# Side-chain swaps in a nanobody against cytidine deaminase

The target was cytidine deaminase from Oceanispirochaeta sp. M1.

Target sequence: MNMEELMEKARAAAEFSYSPYSKFRVGAALLCKNGEVITGTNIENRSFGLTVCAERNALGTALGKGITEFEALAVSCPDADYAVSPCGACRQVISEFTTDDFPISFQGDKGEVVNRTMSELFPDNALNELKD

Starting nanobody, numbered sequentially rather than by an antibody scheme: QVQLVESGGGLVQPGGSLRLSCAASGSTSNIGLMGWYRQAPGEQRESVASMGRRGNADYADSVKGRFTISRDNAKNTVALQMNSLKPEDTAVYYCHAIDQDDYILYDYWGQGTQVTVSS

Computed backbone of the complex, before any changes:
């Protein structure tokens, strides 16, 4: 499965977003090493600081199913006409379960698929020593 | 399980029009995305157009302004209106759907329908 295909799955996931306040849908597709693609959506709260990102929900769902090894992540924001990349909190959380070369895709400024590695998104991770 | 059946392909002259249709059956309640791919001989399969449940459409650059996708969620159908057809649009067109079941995303494909634009 290539990253464009994974992004299309993330776009499908966004259709199930809970985003009644901002109307900003986010979908995530988490490709697992067992071949399954786990969906995640944002869960918006009226207190925006309590909103949960699609990426973290996909990860939580995978972990709840007993899946701990991942191949790639895609994040889609079909309502945006600008680049949307994972937030800093999601970069930290995802880095717990991924290697430096783990591929992550998201939407660029022109709607193109932007491909990055975990280390490109989260350089100089001060907590890596604790992962060992 | 989702089954997809396409119709509407055929032979058309350059500048002509065709309308493709696809009906989904089976366990269709969680189909998030429906759309069309095409594959010309010797080429890789490429996305043409897709539409989410809320009506947002996405198009390949090569078909923008000429093709229009529409979706009927109640009937679980998707259609592709193809206008101003060119010889390079000649391909097998495949209906495609992405659904989710138990939080896992799955692809489903139709058998394909031939579109031939004769120069």

All structures and binding effects described here were computed, and none was measured.

1. The first candidate made the swap Q100->I in the binder's CDR3, where glutamine had rested against F16 on a target helix. The swap was predicted to be strongly deleterious. No reliable binding pose emerged, so the contacts offered no explanation, and the starting sequence remained the working design.

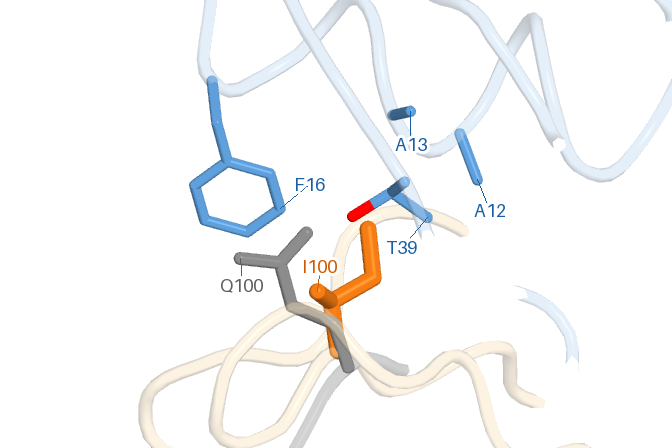
Q100->I near target A12, A13, F16 and T39, with the old side chain in gray, the new one in orange and target residues in blue. In every panel, a dashed line is a polar contact in that particular model; some don't hold up in repeat predictions, and the text doesn't count them.

2. The swap R54->Y changed a CDR2 arginine that hydrogen-bonded through its backbone to target E15 and lay against target R25, another positive charge. Predicted binding was improved, and the candidate became the working design. Tyrosine only grazed E15 and R25, and binder S50 lost a hydrogen bond to target R11. Relief of charge repulsion may have outweighed these losses.

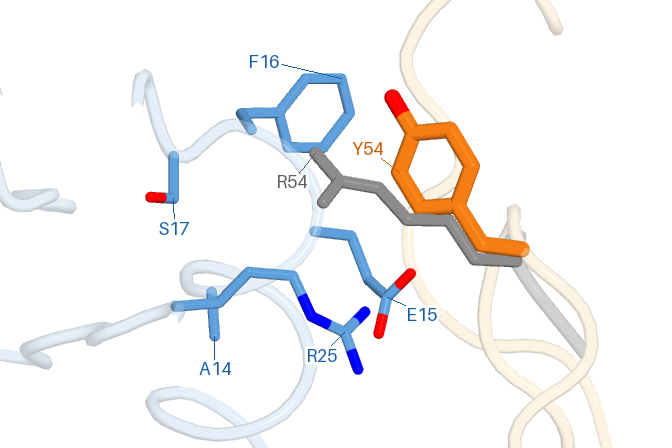
R54->Y beside target A14, E15, F16, S17 and R25.

3. In CDR1, L33->Y replaced a leucine that sat against E8, R11 and A12 of the target helix. Predicted binding was sharply reduced, and the swap was dropped. The complex could not be modelled with confidence, though an aromatic ring may simply have been too bulky so close to the helix.

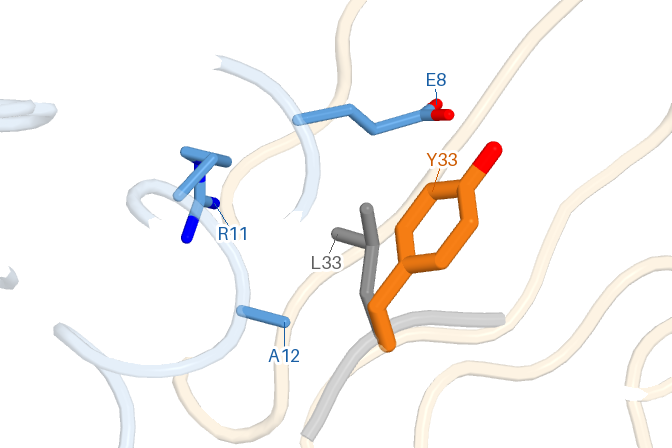
L33->Y, laid onto the earlier design's pose, with target E8, R11 and A12.

4. This candidate combined N56->T in CDR2 with Y103->H and L105->A in CDR3. N56 had hydrogen-bonded to target R25. Y103 and L105 had paired their backbones with target strand residues T39 and V37, while Y103 also touched target T39 and T61, and L105 touched target K9, A29, V37 and T39. The combination was predicted to be beneficial and entered the working design. T56 kept the R25 bond and added a backbone bond to target R11, H103 gained a second bond to T39, and binder Y54 formed a backbone bond to target E15. A105 touched only K9 and V37, yet both backbone pairings survived, suggesting that they mattered more than side-chain bulk. No single swap could be credited.

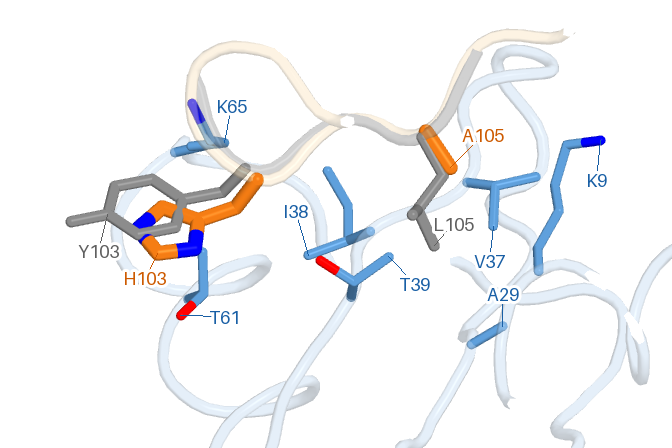
L105->A and Y103->H with target K9, A29, V37, I38, T39, T61 and K65.

5. The reversal Y54->R removed a tyrosine that now leaned on target E15 and bonded to it through the backbone. Predicted binding was essentially unchanged, and Y54 stayed. Arginine added hydrogen bonds to the target backbone at E15 and S17, but again approached the like charge of target R25, and binder D58 lost its salt bridge to target R11. These effects may have cancelled, so tyrosine's earlier advantage appeared to depend on its surroundings.

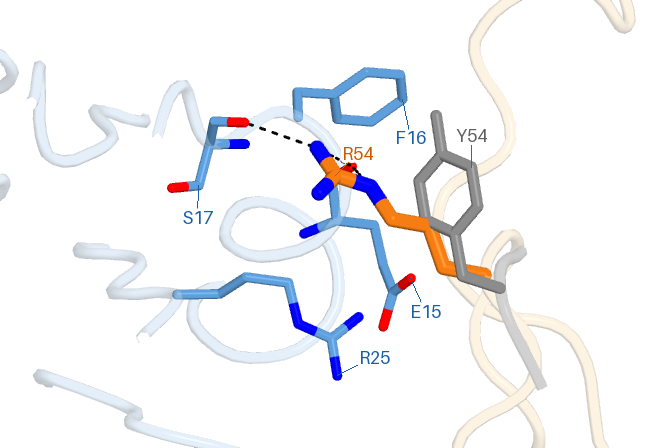
Y54->R beside target E15, F16, S17 and R25.

6. With L33->H, the next candidate altered the CDR1 leucine, then in contact with target R11 and A12. The predicted effect was severely deleterious, and leucine was retained. Histidine kept both contacts and reached target E15, but binder Y54 and T56 lost their backbone bonds to E15 and R11. As with tyrosine, a rigid ring seemed to fit poorly here, perhaps disturbing the neighboring CDR2.

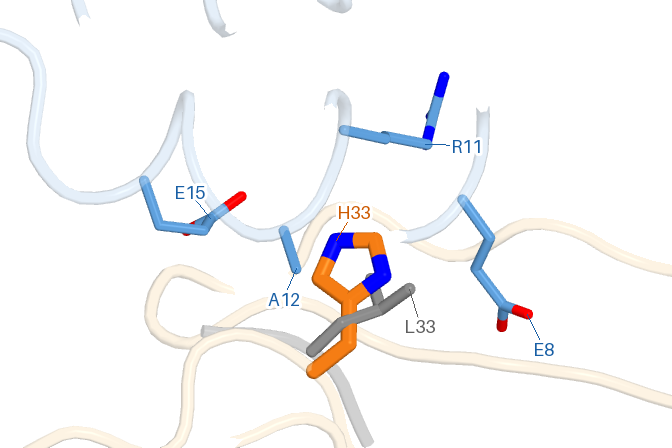
L33->H against target E8, R11, A12 and E15.

7. The swap G32->Q placed a side chain on a CDR1 glycine that made only faint contact with target A12, E15 and F16. Predicted binding was greatly reduced, so glycine stayed. Glutamine hydrogen-bonded to E15 and touched F16, but binder R53 lost its packing on both. The binder's framework gained contacts with target E4 and E5 while its Y37 lost a hydrogen bond to target E8, suggesting that the added bulk had shifted the nanobody.

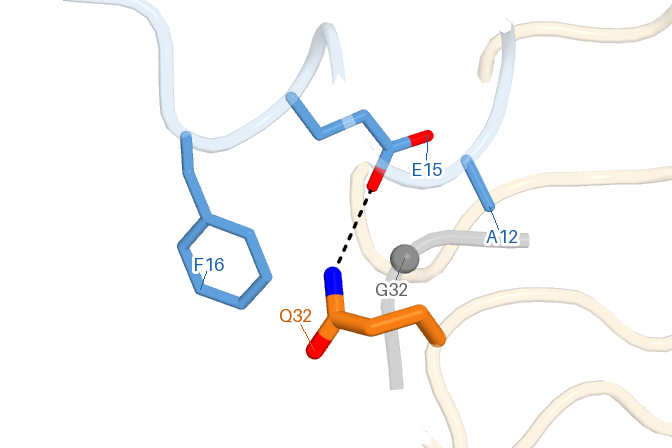
G32->Q facing target A12, E15 and F16.

8. Three swaps came together in R53->Q, Q100->Y and D102->Y. In CDR2, R53 had lain against target E15 and F16, with a backbone bond to E15. In CDR3, Q100 had touched target F16 and bonded to T39, while D102 held target K65 by a salt bridge and a backbone bond. The set was predicted to be highly deleterious and was discarded. No dependable pose was found. Removing the charge partner of K65 was one plausible cause, but the swaps could not be separated.

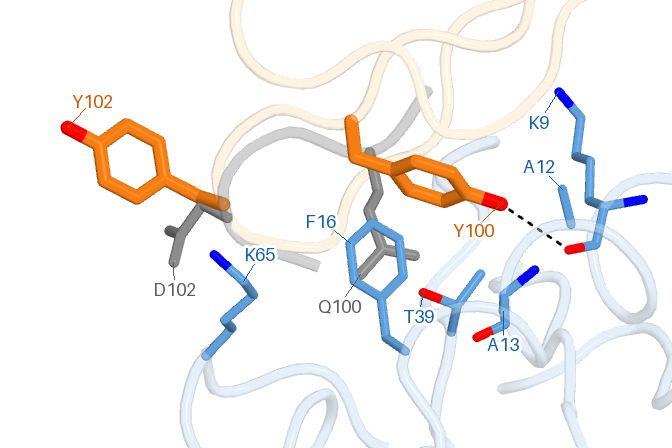
Q100->Y and D102->Y among target K9, A12, A13, F16, T39 and K65.

9. The CDR2 swap D58->Y exchanged an aspartate that formed a salt bridge with target R11. It was predicted to be beneficial and was carried forward. Tyrosine lay against R11, binder S47 gained a hydrogen bond to target E8, and binder T56 traded its backbone bond to R11 for contact with target P78. An aromatic face can pair well with arginine, and may have served better than a salt bridge competing with water.

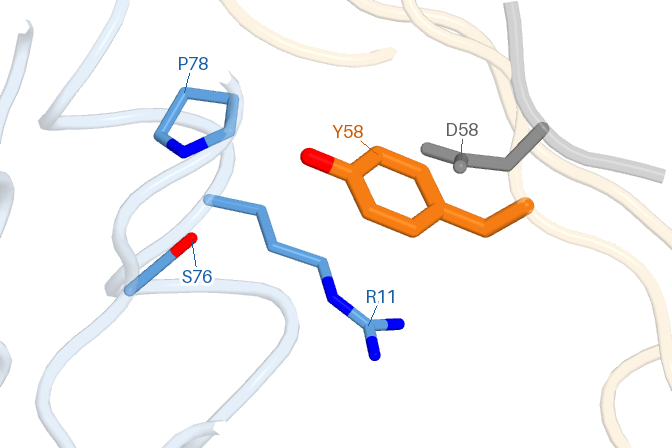
D58->Y with target R11, S76 and P78.

10. Swaps in all three loops, N30->V, S50->Y and I104->F, made up this candidate. N30 and S50 had scarcely reached target F16 and E8, respectively, and I104 had rested on target E36. Together they greatly reduced predicted binding, and none was kept. Y50 packed against E8 and F104 spread across target E36, I38, K65 and I67, while V30 stayed peripheral and binder T56 left target P78. The extra contact did not explain the result, although two new rings may have crowded the interface.

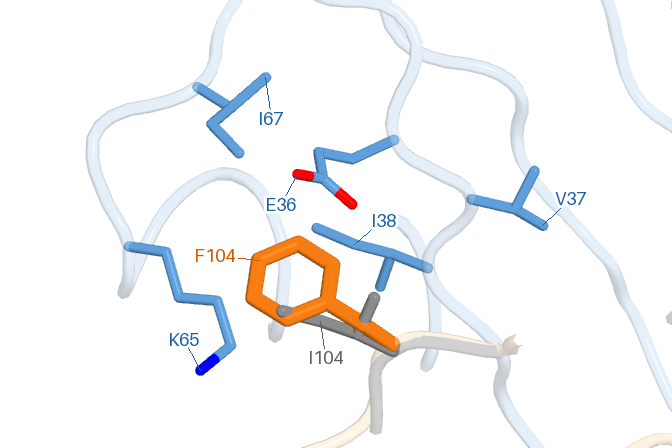
I104->F beside target E36, V37, I38, K65 and I67.

11. The next candidate carried I31->F, T56->F and Q100->T. I31 had brushed target F16, T56 had bonded to target R25 and touched P78, and Q100 had contacted target F16 and T39. A large reduction in binding was predicted, leaving the working design as it was. F31 still only brushed F16, F56 kept P78 without the R25 bond, and T100 touched target A12 and T39. Binder D102 lost both links to target K65, a possible cause that could not be traced to one swap.

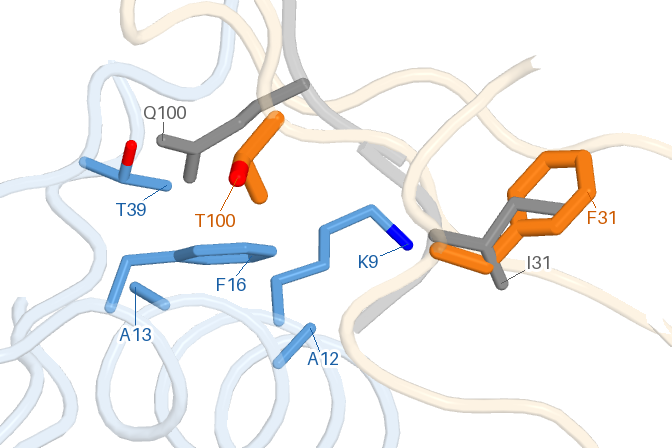
Q100->T and I31->F with target K9, A12, A13, F16 and T39.

12. The swap I104->V shortened the CDR3 side chain resting on target E36. It was predicted to be neutral and was not adopted. Valine made the same contact, so isoleucine's extra carbon seemed to contribute little.

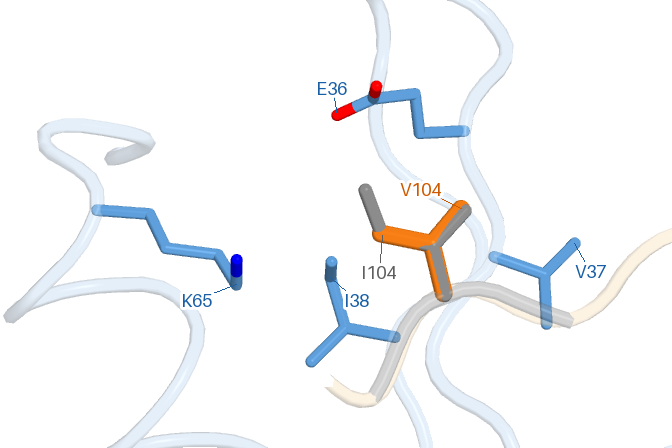
I104->V near target E36, V37, I38 and K65.

13. This candidate joined D99->A, Q100->I and I104->V in CDR3. D99 had no lasting target contact, Q100 touched target F16 and bonded to T39, and I104 rested on target E36. Predicted binding was improved, and all three entered the working design. I100 packed against target A13 and F16, a nonpolar patch suited to isoleucine, while A99 had no steady partner and V104 only skimmed the strand. Since Q100->I alone had been strongly deleterious in the starting sequence, any benefit from it probably depended on D99->A or other changes made since.

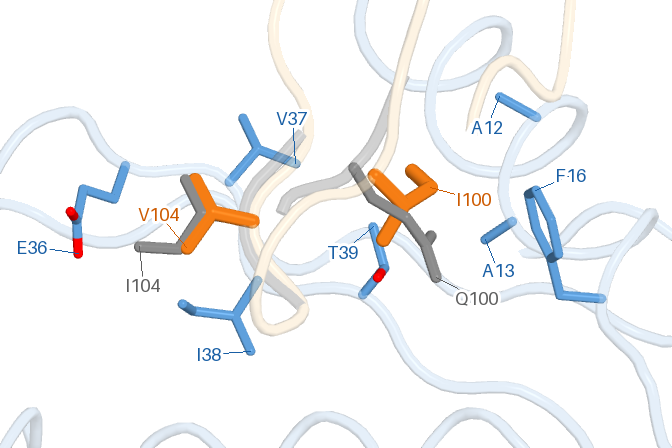
Q100->I and I104->V with target A12, A13, F16, E36, V37, I38 and T39.

14. In I98->Y, the residue replaced was a CDR3 isoleucine lying across target E8, K9 and A12. Predicted binding was much reduced, and isoleucine was kept. Tyrosine preserved those contacts and added a hydrogen bond to E8, but binder Y37, Y54 and T56 lost their packing on target E8, E15 and P78, respectively. The larger ring may have propped the two surfaces apart.

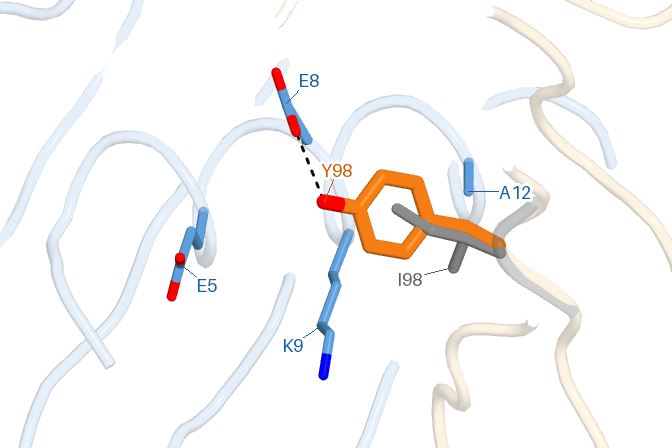
I98->Y against target E5, E8, K9 and A12.

15. The swap G32->Y returned to the CDR1 glycine that lay just within reach of target A12, E15 and F16. It was predicted to be strongly deleterious and was set aside. Tyrosine packed against A12 and F16, and some contacts formed elsewhere, but binder R53 again lost its packing on E15 and F16. Two quite different side chains had now displaced R53, suggesting that there was little room beyond glycine.

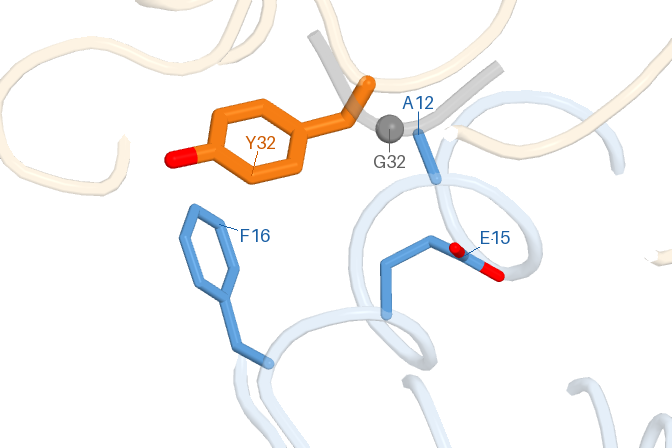
G32->Y facing target A12, E15 and F16.

16. With T56->N, asparagine returned to CDR2 in place of a threonine that bonded to target R25 and touched P78. Predicted binding was about unchanged, and T56 stayed. Asparagine kept both interactions and added a bond to the backbone of P78, so either small polar residue appeared adequate beside these target loops.

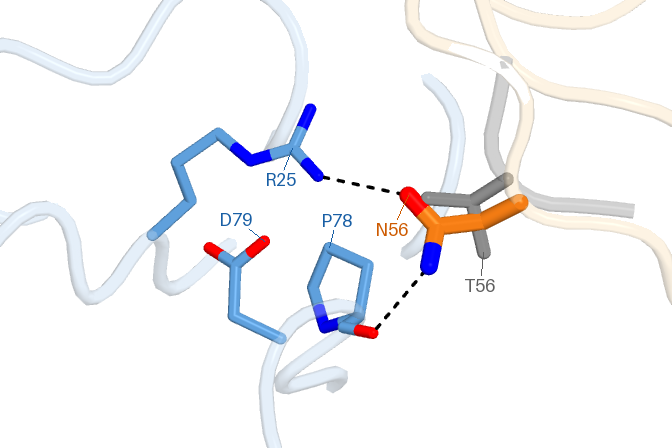
T56->N with target R25, P78 and D79.

17. The swaps N30->G, T56->P and I98->V were made together. N30 had grazed target F16, T56 had engaged target R25 and P78, and I98 had covered target E8, K9 and A12. The combination was predicted to be neutral and was not adopted. G30 remained marginal, V98 kept K9 and A12, and P56 kept P78. A new backbone bond from binder G55 to R25 may have helped offset the lost threonine bond and several other lost contacts, including binder Y54's bond to target E15.

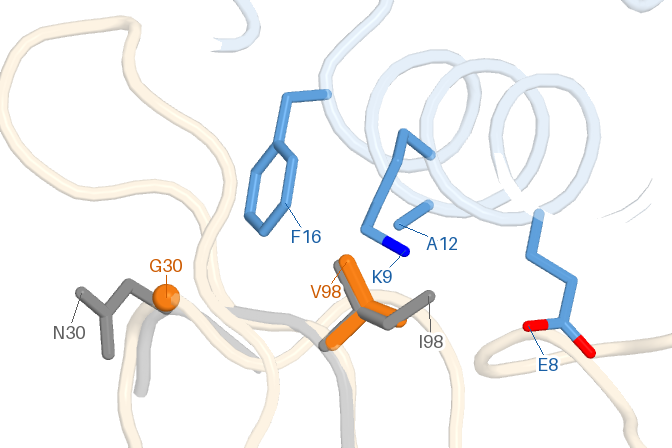
I98->V and N30->G with target E8, K9, A12 and F16.

The best design overall was candidate 13, which carried R54->Y, N56->T, D58->Y, D99->A, Q100->I, Y103->H, I104->V and L105->A. Its predicted binding was greatly improved over the start, and its interface was modelled with confidence.

Final sequence: QVQLVESGGGLVQPGGSLRLSCAASGSTSNIGLMGWYRQAPGEQRESVASMGRYGTAYYADSVKGRFTISRDNAKNTVALQMNSLKPEDTAVYYCHAIAIDDHVAYDYWGQGTQVTVSS

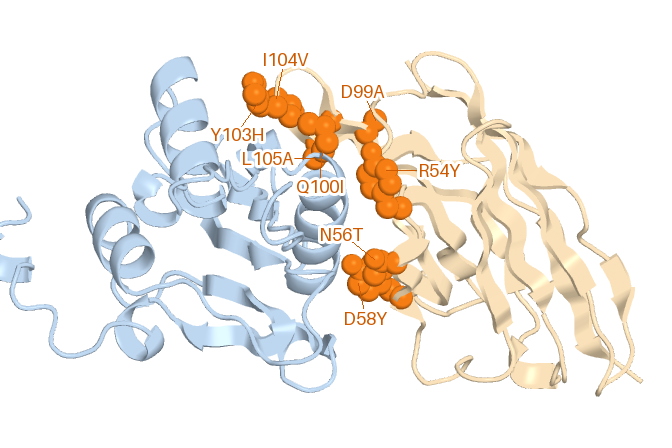
The whole final complex, with the target in pale blue, the binder in pale orange and side chains that differ from the start as orange spheres.

Against the target helix from E8 to F16, the predictions favored compact side chains: glycine at binder position 32, leucine at 33, a small branched residue at 98 and, in the later background only, isoleucine at 100. Binder Y37 and S47 supplied hydrogen bonds to target E8, and R53 covered target E15 and F16. In CDR2, the predictions favored tyrosine at 58 against target R11, accepted threonine or asparagine at 56, and preferred tyrosine to arginine at 54 only in the starting background.

Along the target strand, the favored designs kept backbone pairing from binder positions 103 and 105 to T39 and V37, for which histidine and alanine sufficed, with isoleucine or valine between them. Binder D102 and D107 provided acidic partners for target K65 and K9, although neither was tested alone. The predictions argued most clearly against added bulk at 32 and rings at 33 or 98, where a new local contact tended to come at the expense of established ones elsewhere.